Changing a nanobody against a bacterial RodZ-like domain

The target, a bacterial cytoskeleton protein RodZ-like C-terminal domain-containing protein, possibly just one domain of it: MATPSPSEAVKRPQIPAKYVLTVSAQEDSWIKVSIDQGTPSEHTLKAGGQIRLEGQNGFNLLIGNAGGIRLNLDGKPVQVPGKRGEVVNLHLP

The starting nanobody: QVQLVESGGGLVQAGGSLRLSCAASGFAYSPEAMAWYRQAPGKEREWVAAIIIDFREIRYADSVKGRFTISRDNAKNTVYLQMNSLKPEDTAVYYCNVFIFSGSKPFRFYWGQGTQVTVSA

The two are predicted to dock like this:
Amino acid sequence: MATPSPSEAVKRPQIPAKYVLTVSAQEDSWIKVSIDQGTPSEHTLKAGGQIRLEGQNGFNLLIGNAGGIRLNLDGKPVQVPGKRGEVVNLHLP
Amino acid sequence: QVQLVESGGGLVQAGGSLRLSCAASGFAYSPEAMAWYRQAPGKEREWVAAIIIDFREIRYADSVKGRFTISRDNAKNTVYLQMNSLKPEDTAVYYCNVFIFSGSKPFRFYWGQGTQVTVSA
Repeated sequence: MATPSPSEAVKRPQIPAKYVLTVSAQEDSWIKVSIDQGTPSEHTLKAGGQIRLEGQNGFNLLIGNAGGIRLNLDGKPVQVPGKRGEVVNLHLP
Repeated sequence: QVQLVESGGGLVQAGGSLRLSCAASGFAYSPEAMAWYRQAPGKEREWVAAIIIDFREIRYADSVKGRFTISRDNAKNTVYLQMNSLKPEDTAVYYCNVFIFSGSKPFRFYWGQGTQVTVSA
């Protein structure tokens, strides 16, 4: 005896990223990022490269070339402190 | 607790060389990067050189490229700054610092006390 499987849309948890951080490289650059205080990951970006990061609570960044990175958080530019080539850290938002 | 002790500064004639050392102790975590900064009287502190994670990346400020070399001795947790072809403009207190990721906290950095470098004309 088999019952039909109902076609039921399982409600996917509606937890969109609270923050979207776009990291754009103006020069070859390295960053290390912890999303939501998680395990850090490394990203090597070539000039012209871009990555998109999504988080619920925020981002801790170690930027290996401050002048070579542009940041955009939720569509808004973020100032990266330091000089070109300098290693800097930043917590966002 | 992390402690950083700079040494190797002194008085040297222009064109001469010095080697700075930064001895690091008290690490609970592996460093992510180590750097040298300097500050001349009446000026803002400026970045000089950095070494990132096991010598994968080394960077220099334009003003010192070709003259200064940063290196690290992993066995001793010591960072060096070999300074060649010194100029009076290199006169400053030199500081090392360290960037450490400590899990759930922001990257932390620590400064040493500094070592004076004076380059006479």

The site on the target combined strand residues, including Trp30, Lys32, Glu42, Asn60, Leu62 and Asn89, with loops around Pro40, Gly64 and Gly85. The nanobody met it with all three CDR loops and with framework residues Tyr37 and Trp47. All structures and binding effects here were inferred by computation, not measured. Numbering runs sequentially along each chain rather than following an antibody scheme. Every change was made to the nanobody and compared with the baseline, the best design up to that point.

Step 1. Leucine in place of Ala33, in CDR1, left computed binding about level. The alanine had only grazed the target's Val87, whereas leucine rested against it. However, the binder's Phe99 lost Val87 and its Glu32 lost some packing, so the gain may have been cancelled nearby. The baseline stayed.

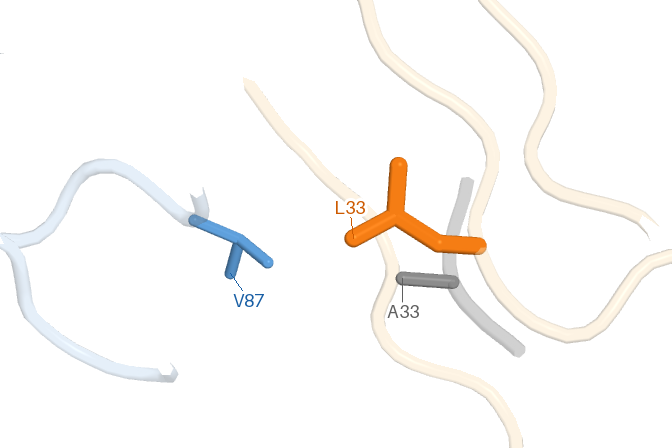
Leucine in place of Ala33 beside Val87, with the old side chain gray, the new one orange and target residues blue. Each close-up shows one of several predicted models, with close polar atoms joined by dashes; the discussion ignores those that don't recur across predictions.

Step 2. With glycine in place of Arg59, in CDR2, computed binding fell sharply. Arginine had hydrogen-bonded to the backbone of the target's Gly64 and lain against Asn65 and Gly85. Glycine has no side chain to reach those loops, a likely reason the complex could no longer be modelled reliably. Arg59 stayed.

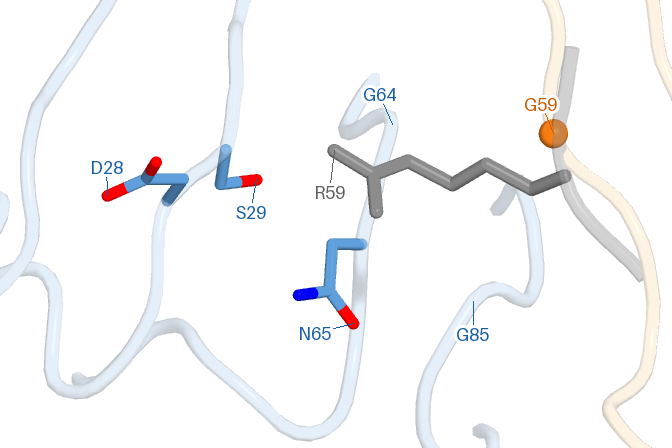
Glycine in place of Arg59, near the target's Gly64, Asn65 and Gly85.

Step 3. Leucine in place of Arg59 also sent computed binding far down, leaving the binder's position uncertain. Leucine supplies bulk but cannot hydrogen-bond to the target's backbone, which suggested that arginine's reach and polar tip mattered. The change was dropped.

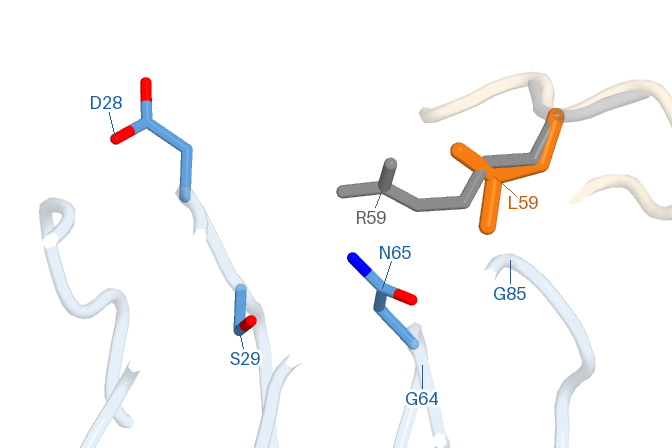
Leucine in place of Arg59, laid onto the earlier design's pose near the target's Gly64, Asn65 and Gly85.

Step 4. Leucine in place of Arg59, together with tyrosine in place of Phe107 in CDR3, lowered computed binding greatly. Phe107 had sat against the target's Lys32, Asn60, Leu61, Leu62 and Asn89, but the variant gave no dependable model. Leucine alone had already produced such a fall, so this said little about tyrosine. Neither was kept.

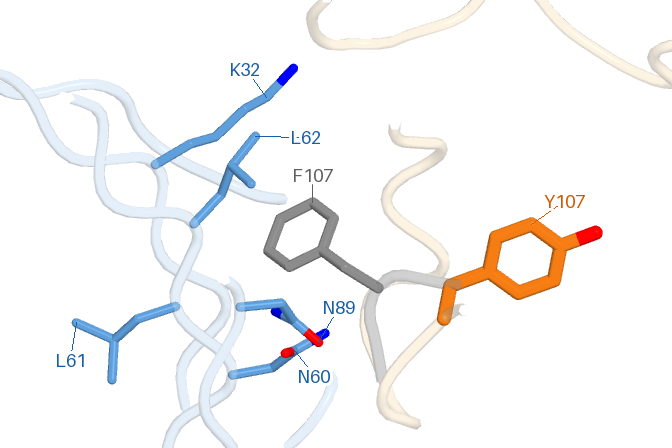
Tyrosine in place of Phe107, among the target's Lys32, Asn60, Leu62 and Asn89.

Step 5. Computed binding went down with isoleucine in place of Glu32, in CDR1. The glutamate had formed a salt bridge with the target's Lys32 and also touched Leu62. Isoleucine offers the lysine no countercharge, which may explain why the binder's placement became doubtful. Glu32 remained.

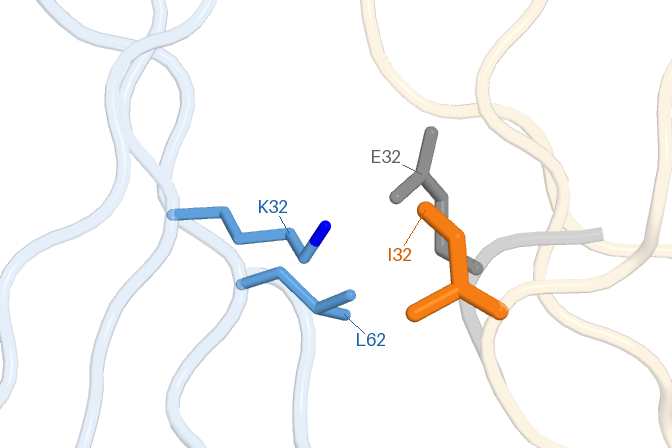
Isoleucine in place of Glu32, by the target's Lys32 and Leu62.

Step 6. Serine in place of Ala33 and proline in place of Ala50, in CDR2, together brought a large drop in computed binding. Both alanines had merely brushed the target's Val87, so lost contacts hardly explained the lack of a reliable model. Proline might have distorted the binder's backbone, but the effects could not be separated. Both were discarded.

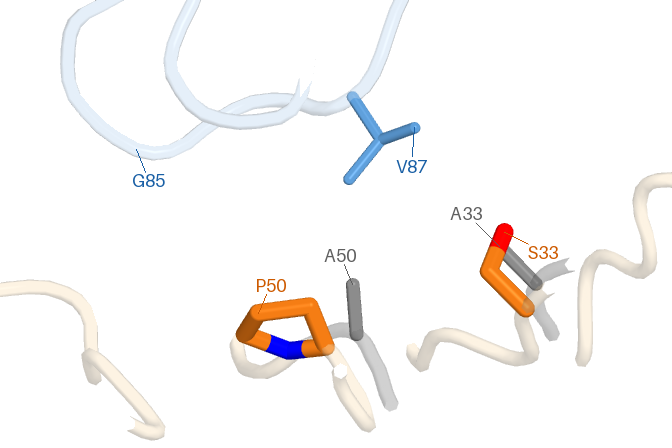
Serine in place of Ala33 and proline in place of Ala50, near the target's Gly85 and Val87.

Step 7. Glutamine in place of Phe101, in CDR3, took computed binding steeply down. The ring had covered the target's Ser34 and Pro40, and without it no convincing arrangement emerged. Proline's nonpolar ring favors a hydrophobic neighbor, a role that a polar amide probably filled poorly. Phe101 was retained.

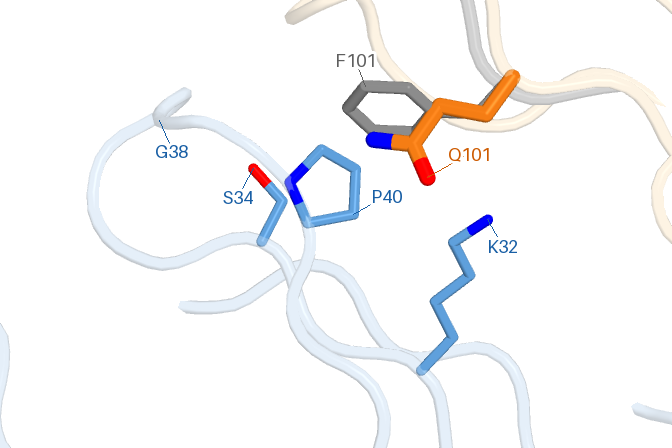
Glutamine in place of Phe101, near the target's Ser34 and Pro40.

Step 8. For glycine in place of Phe99, in CDR3, computed binding was far lower. Phenylalanine had occupied a hydrophobic patch formed by the target's Leu62, Val87 and Val88. Glycine presumably left it uncovered and may have loosened the loop, though the model was too uncertain to show this. The baseline held.

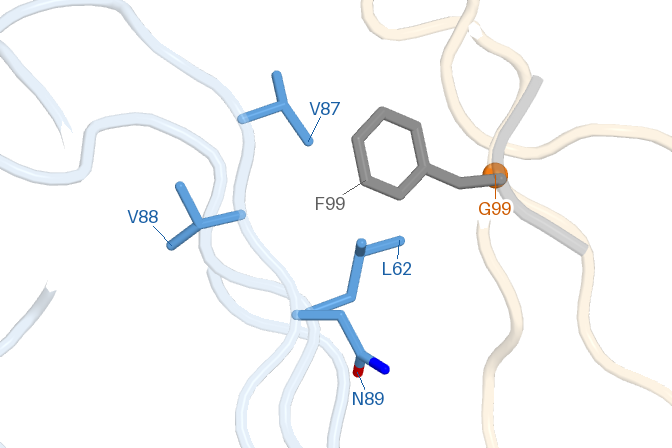
Glycine in place of Phe99, facing the target's Leu62, Val87 and Val88.

Step 9. Isoleucine in place of Phe99 and isoleucine in place of Pro106, both in CDR3, raised computed binding greatly. Ile99 kept the target's Leu62 and Val87 but gave up Val88, so that patch seemed not to require a ring. Ile106 settled against the target's Asn60, which proline had only skimmed. The binder also gained hydrogen bonds from Glu57 to the target's Trp30 and from Arg59 to the Gly85 backbone, and its Lys105 met the target's Gln37, although Phe107 lost its packing against Asn89. The interface may have seated better overall, but neither change could be credited alone. The pair entered the baseline.

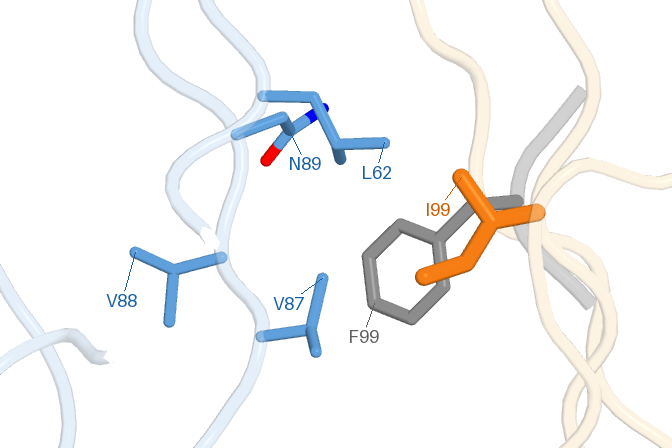
Isoleucine in place of Phe99, facing the target's Leu62, Val87 and Val88.

Step 10. Arginine in place of Ser104, in CDR3, lowered computed binding. Serine had made no consistent contact, and arginine just reached the target's Gln37 and Gly38. The long side chain found no charged partner, but the contacts offered no clear cause for the decline. Ser104 stayed.

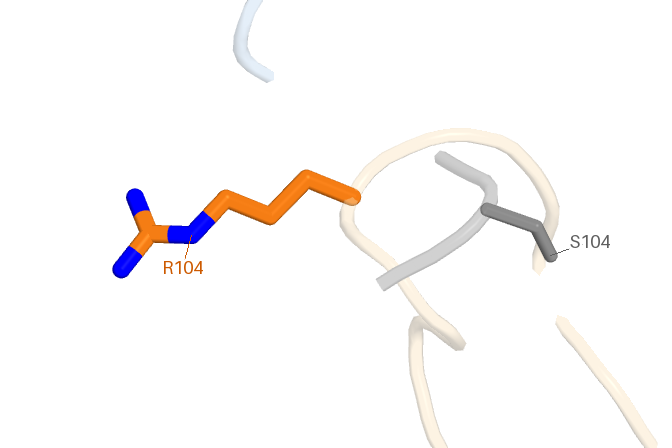
Arginine in place of Ser104, with the old binder laid onto the new pose and no target residue close enough to draw.

Step 11. Computed binding dropped a long way with proline in place of Lys105, in CDR3. Both residues touched the target's Gln37 and made a backbone hydrogen bond to Asn60, so the contacts did not account for it. Proline's restricted backbone may have strained the loop. It was not adopted.

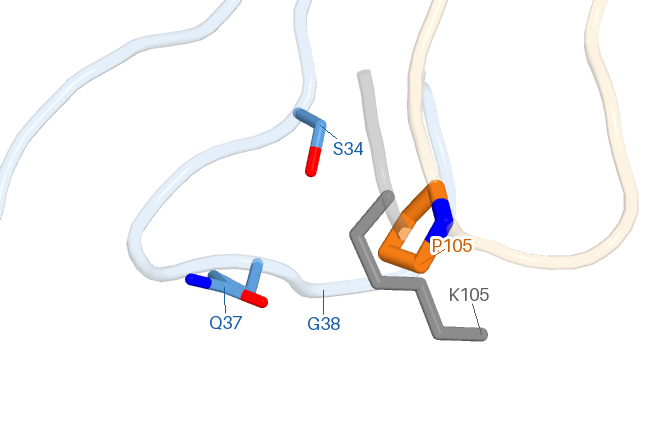
Proline in place of Lys105, beside the target's Gln37 and Gly38.

Step 12. Leucine in place of Phe55, in CDR2, drove computed binding far down. Like the ring, leucine lay against the target's Trp30 and Glu42. Yet the binder's Glu57 lost its hydrogen bond to Trp30, and Arg59 its bond to the Gly85 backbone, hinting at an unfavorable shift of CDR2. The baseline stood.

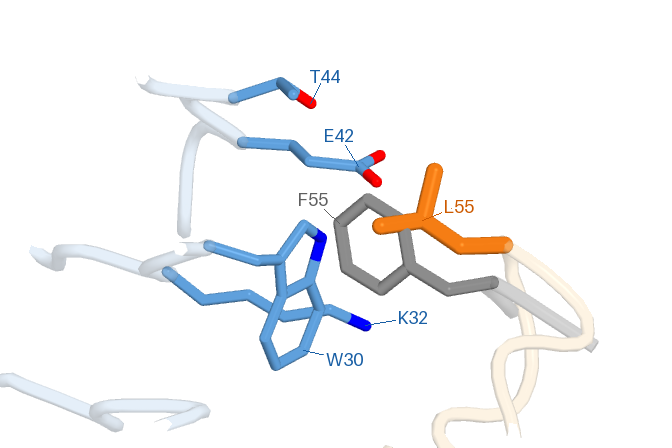
Leucine in place of Phe55, against the target's Trp30 and Glu42.

Step 13. When isoleucine in place of Glu32 was combined with phenylalanine in place of Arg59, computed binding fell heavily. The pair removed the salt bridge to the target's Lys32 and the hydrogen bonds to the Gly64 and Gly85 backbone, and no trustworthy model resulted. This fitted the earlier losses at both positions, without apportioning the effect. Both were dropped.

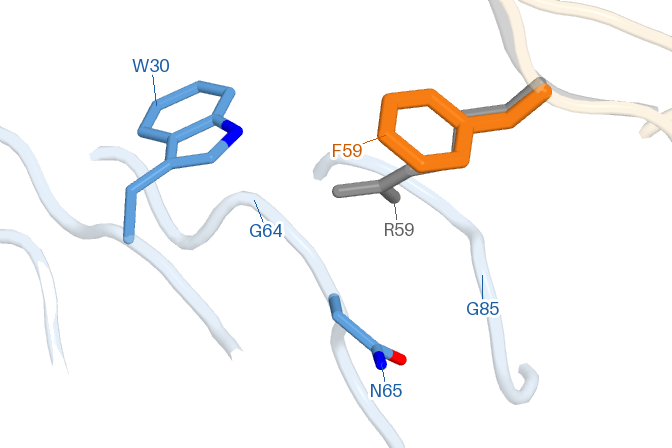
Phenylalanine in place of Arg59, laid onto the earlier design's pose near the target's Gly64, Asn65 and Gly85.

Step 14. Tyrosine in place of Phe107, now alone, left computed binding essentially unchanged. The ring still met the target's Lys32, Asn60, Leu61 and Leu62, and the backbone still hydrogen-bonded to Asn89, although contact with Pro40 lapsed. The hydroxyl seemed tolerated but added no new bond, and Phe107 stayed.

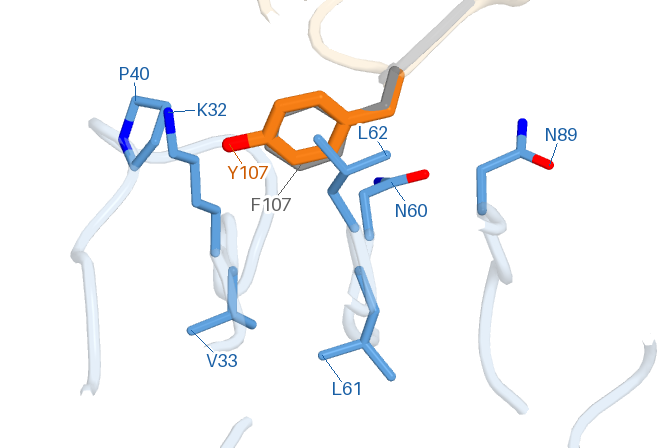
Tyrosine in place of Phe107, among the target's Lys32, Pro40, Asn60 and Leu62.

Step 15. With isoleucine in place of Phe55, computed binding went up. Isoleucine kept the target's Trp30 and released Glu42. Around it, the binder's Ala33 took up the target's Val87 as Ile52 moved from Val87 to Gly64, and Arg59 traded its backbone hydrogen bond with Gly64 for one with Asp28. Glu57 lost its bond to Trp30, as it had with leucine, so that loss alone could not explain step 12. Isoleucine branches closer to the backbone than leucine does, and that shape may have seated CDR2 better. Ile55 joined the baseline.

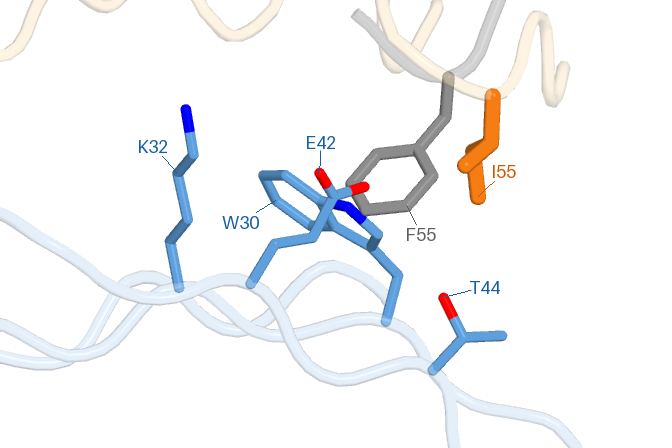
Isoleucine in place of Phe55, near the target's Trp30 and Glu42.

Step 16. Arginine in place of Asp54, in CDR2, increased computed binding. Aspartate had formed a salt bridge with the target's Lys32 but sat close to the like charge of Glu42. Arginine lay along Glu42 and paired with it, apparently turning repulsion into attraction, while the binder's Glu32 still served the lysine. Arg54 was carried forward.

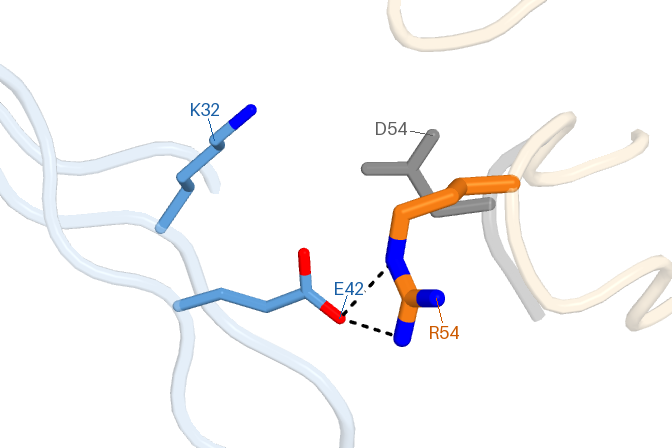
Arginine in place of Asp54, by the target's Lys32 and Glu42.

Step 17. Computed binding held roughly steady with leucine in place of Phe101 and glycine in place of Lys105. Leucine kept the target's Pro40 but not Ser34, while glycine gave up Gln37 and made a backbone hydrogen bond to Asn60. The binder's Phe107 lost Pro40 and exchanged its hydrogen bond to Asn89 for packing. At least in combination, neither the ring at 101 nor the lysine appeared essential. The baseline was unchanged.

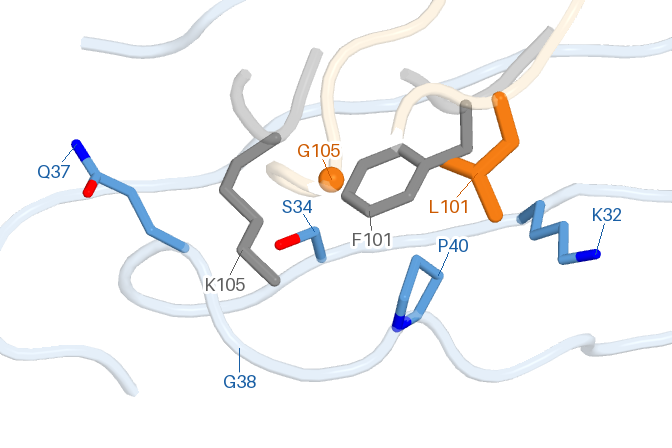
Leucine in place of Phe101 and glycine in place of Lys105, near the target's Ser34, Gln37 and Pro40.

Step 18. Threonine in place of Phe101, with tyrosine in place of Phe107, sent computed binding sharply down. Threonine lost the target's Ser34 and Pro40, and tyrosine touched only Leu62 and Asn89. A new salt bridge from the binder's Arg59 to the target's Glu27 did not compensate. Since tyrosine alone had been neutral on an earlier baseline, the small, polar threonine was the likelier cause. Neither was kept.

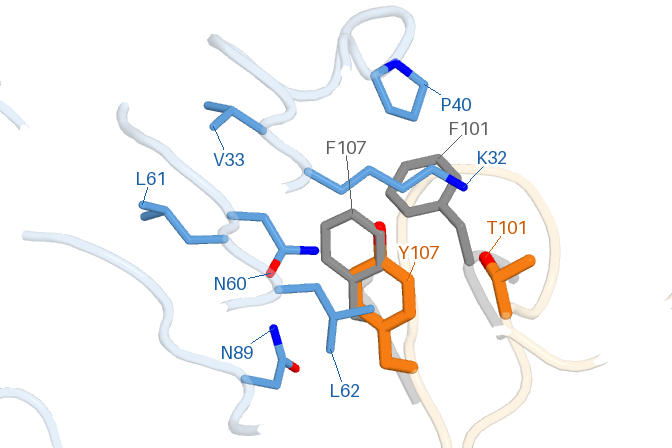
Threonine in place of Phe101 and tyrosine in place of Phe107, near the target's Pro40, Leu62 and Asn89.

Step 19. Tyrosine in place of Glu32 produced a steep fall in computed binding, and the binder could not be placed with any certainty. Like isoleucine, it removed the charge that had paired with the target's Lys32, and its ring may also have crowded the space by Leu62. Glu32 remained.

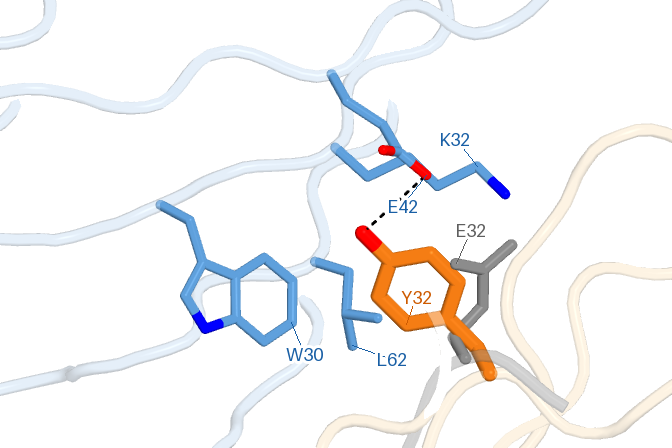
Tyrosine in place of Glu32, by the target's Lys32 and Leu62.

The best design was the baseline from step 16, carrying Arg54, Ile55, Ile99 and Ile106. Its computed binding was far above that of the starting nanobody, and its interface was modelled with confidence.

Its sequence: QVQLVESGGGLVQAGGSLRLSCAASGFAYSPEAMAWYRQAPGKEREWVAAIIIRIREIRYADSVKGRFTISRDNAKNTVYLQMNSLKPEDTAVYYCNVIIFSGSKIFRFYWGQGTQVTVSA

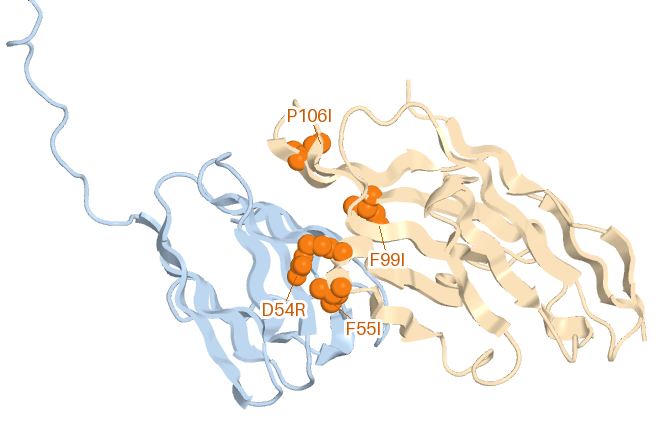
The final complex, with the target pale blue, the binder pale orange and side chains that differ from the start as orange spheres.

Against this target, the predictions favored a hydrophobic CDR3. That meant isoleucine at binder position 99 on the target's Leu62 and Val87, tested together with isoleucine at 106; a sizeable nonpolar residue at 101 over Pro40; and an aromatic ring at 107 across Lys32 and Asn60 to Leu62. In CDR2, isoleucine at 55 was preferred against the target's Trp30. The binder's Tyr37 and Trp47 met the target's Glu86, and its Phe109 met Val88 and Asn89, but these were never varied.

The predictions also favored specific polar partners: glutamate at binder position 32 for the target's Lys32, arginine at 54 for Glu42, and arginine at 59 to hydrogen-bond with the target's loop backbone. They argued against uncharged replacements at 32 or 59, glycine at 99, polar residues at 101, arginine at 104, proline at 105, leucine at 55, and the pairing of serine at 33 with proline at 50.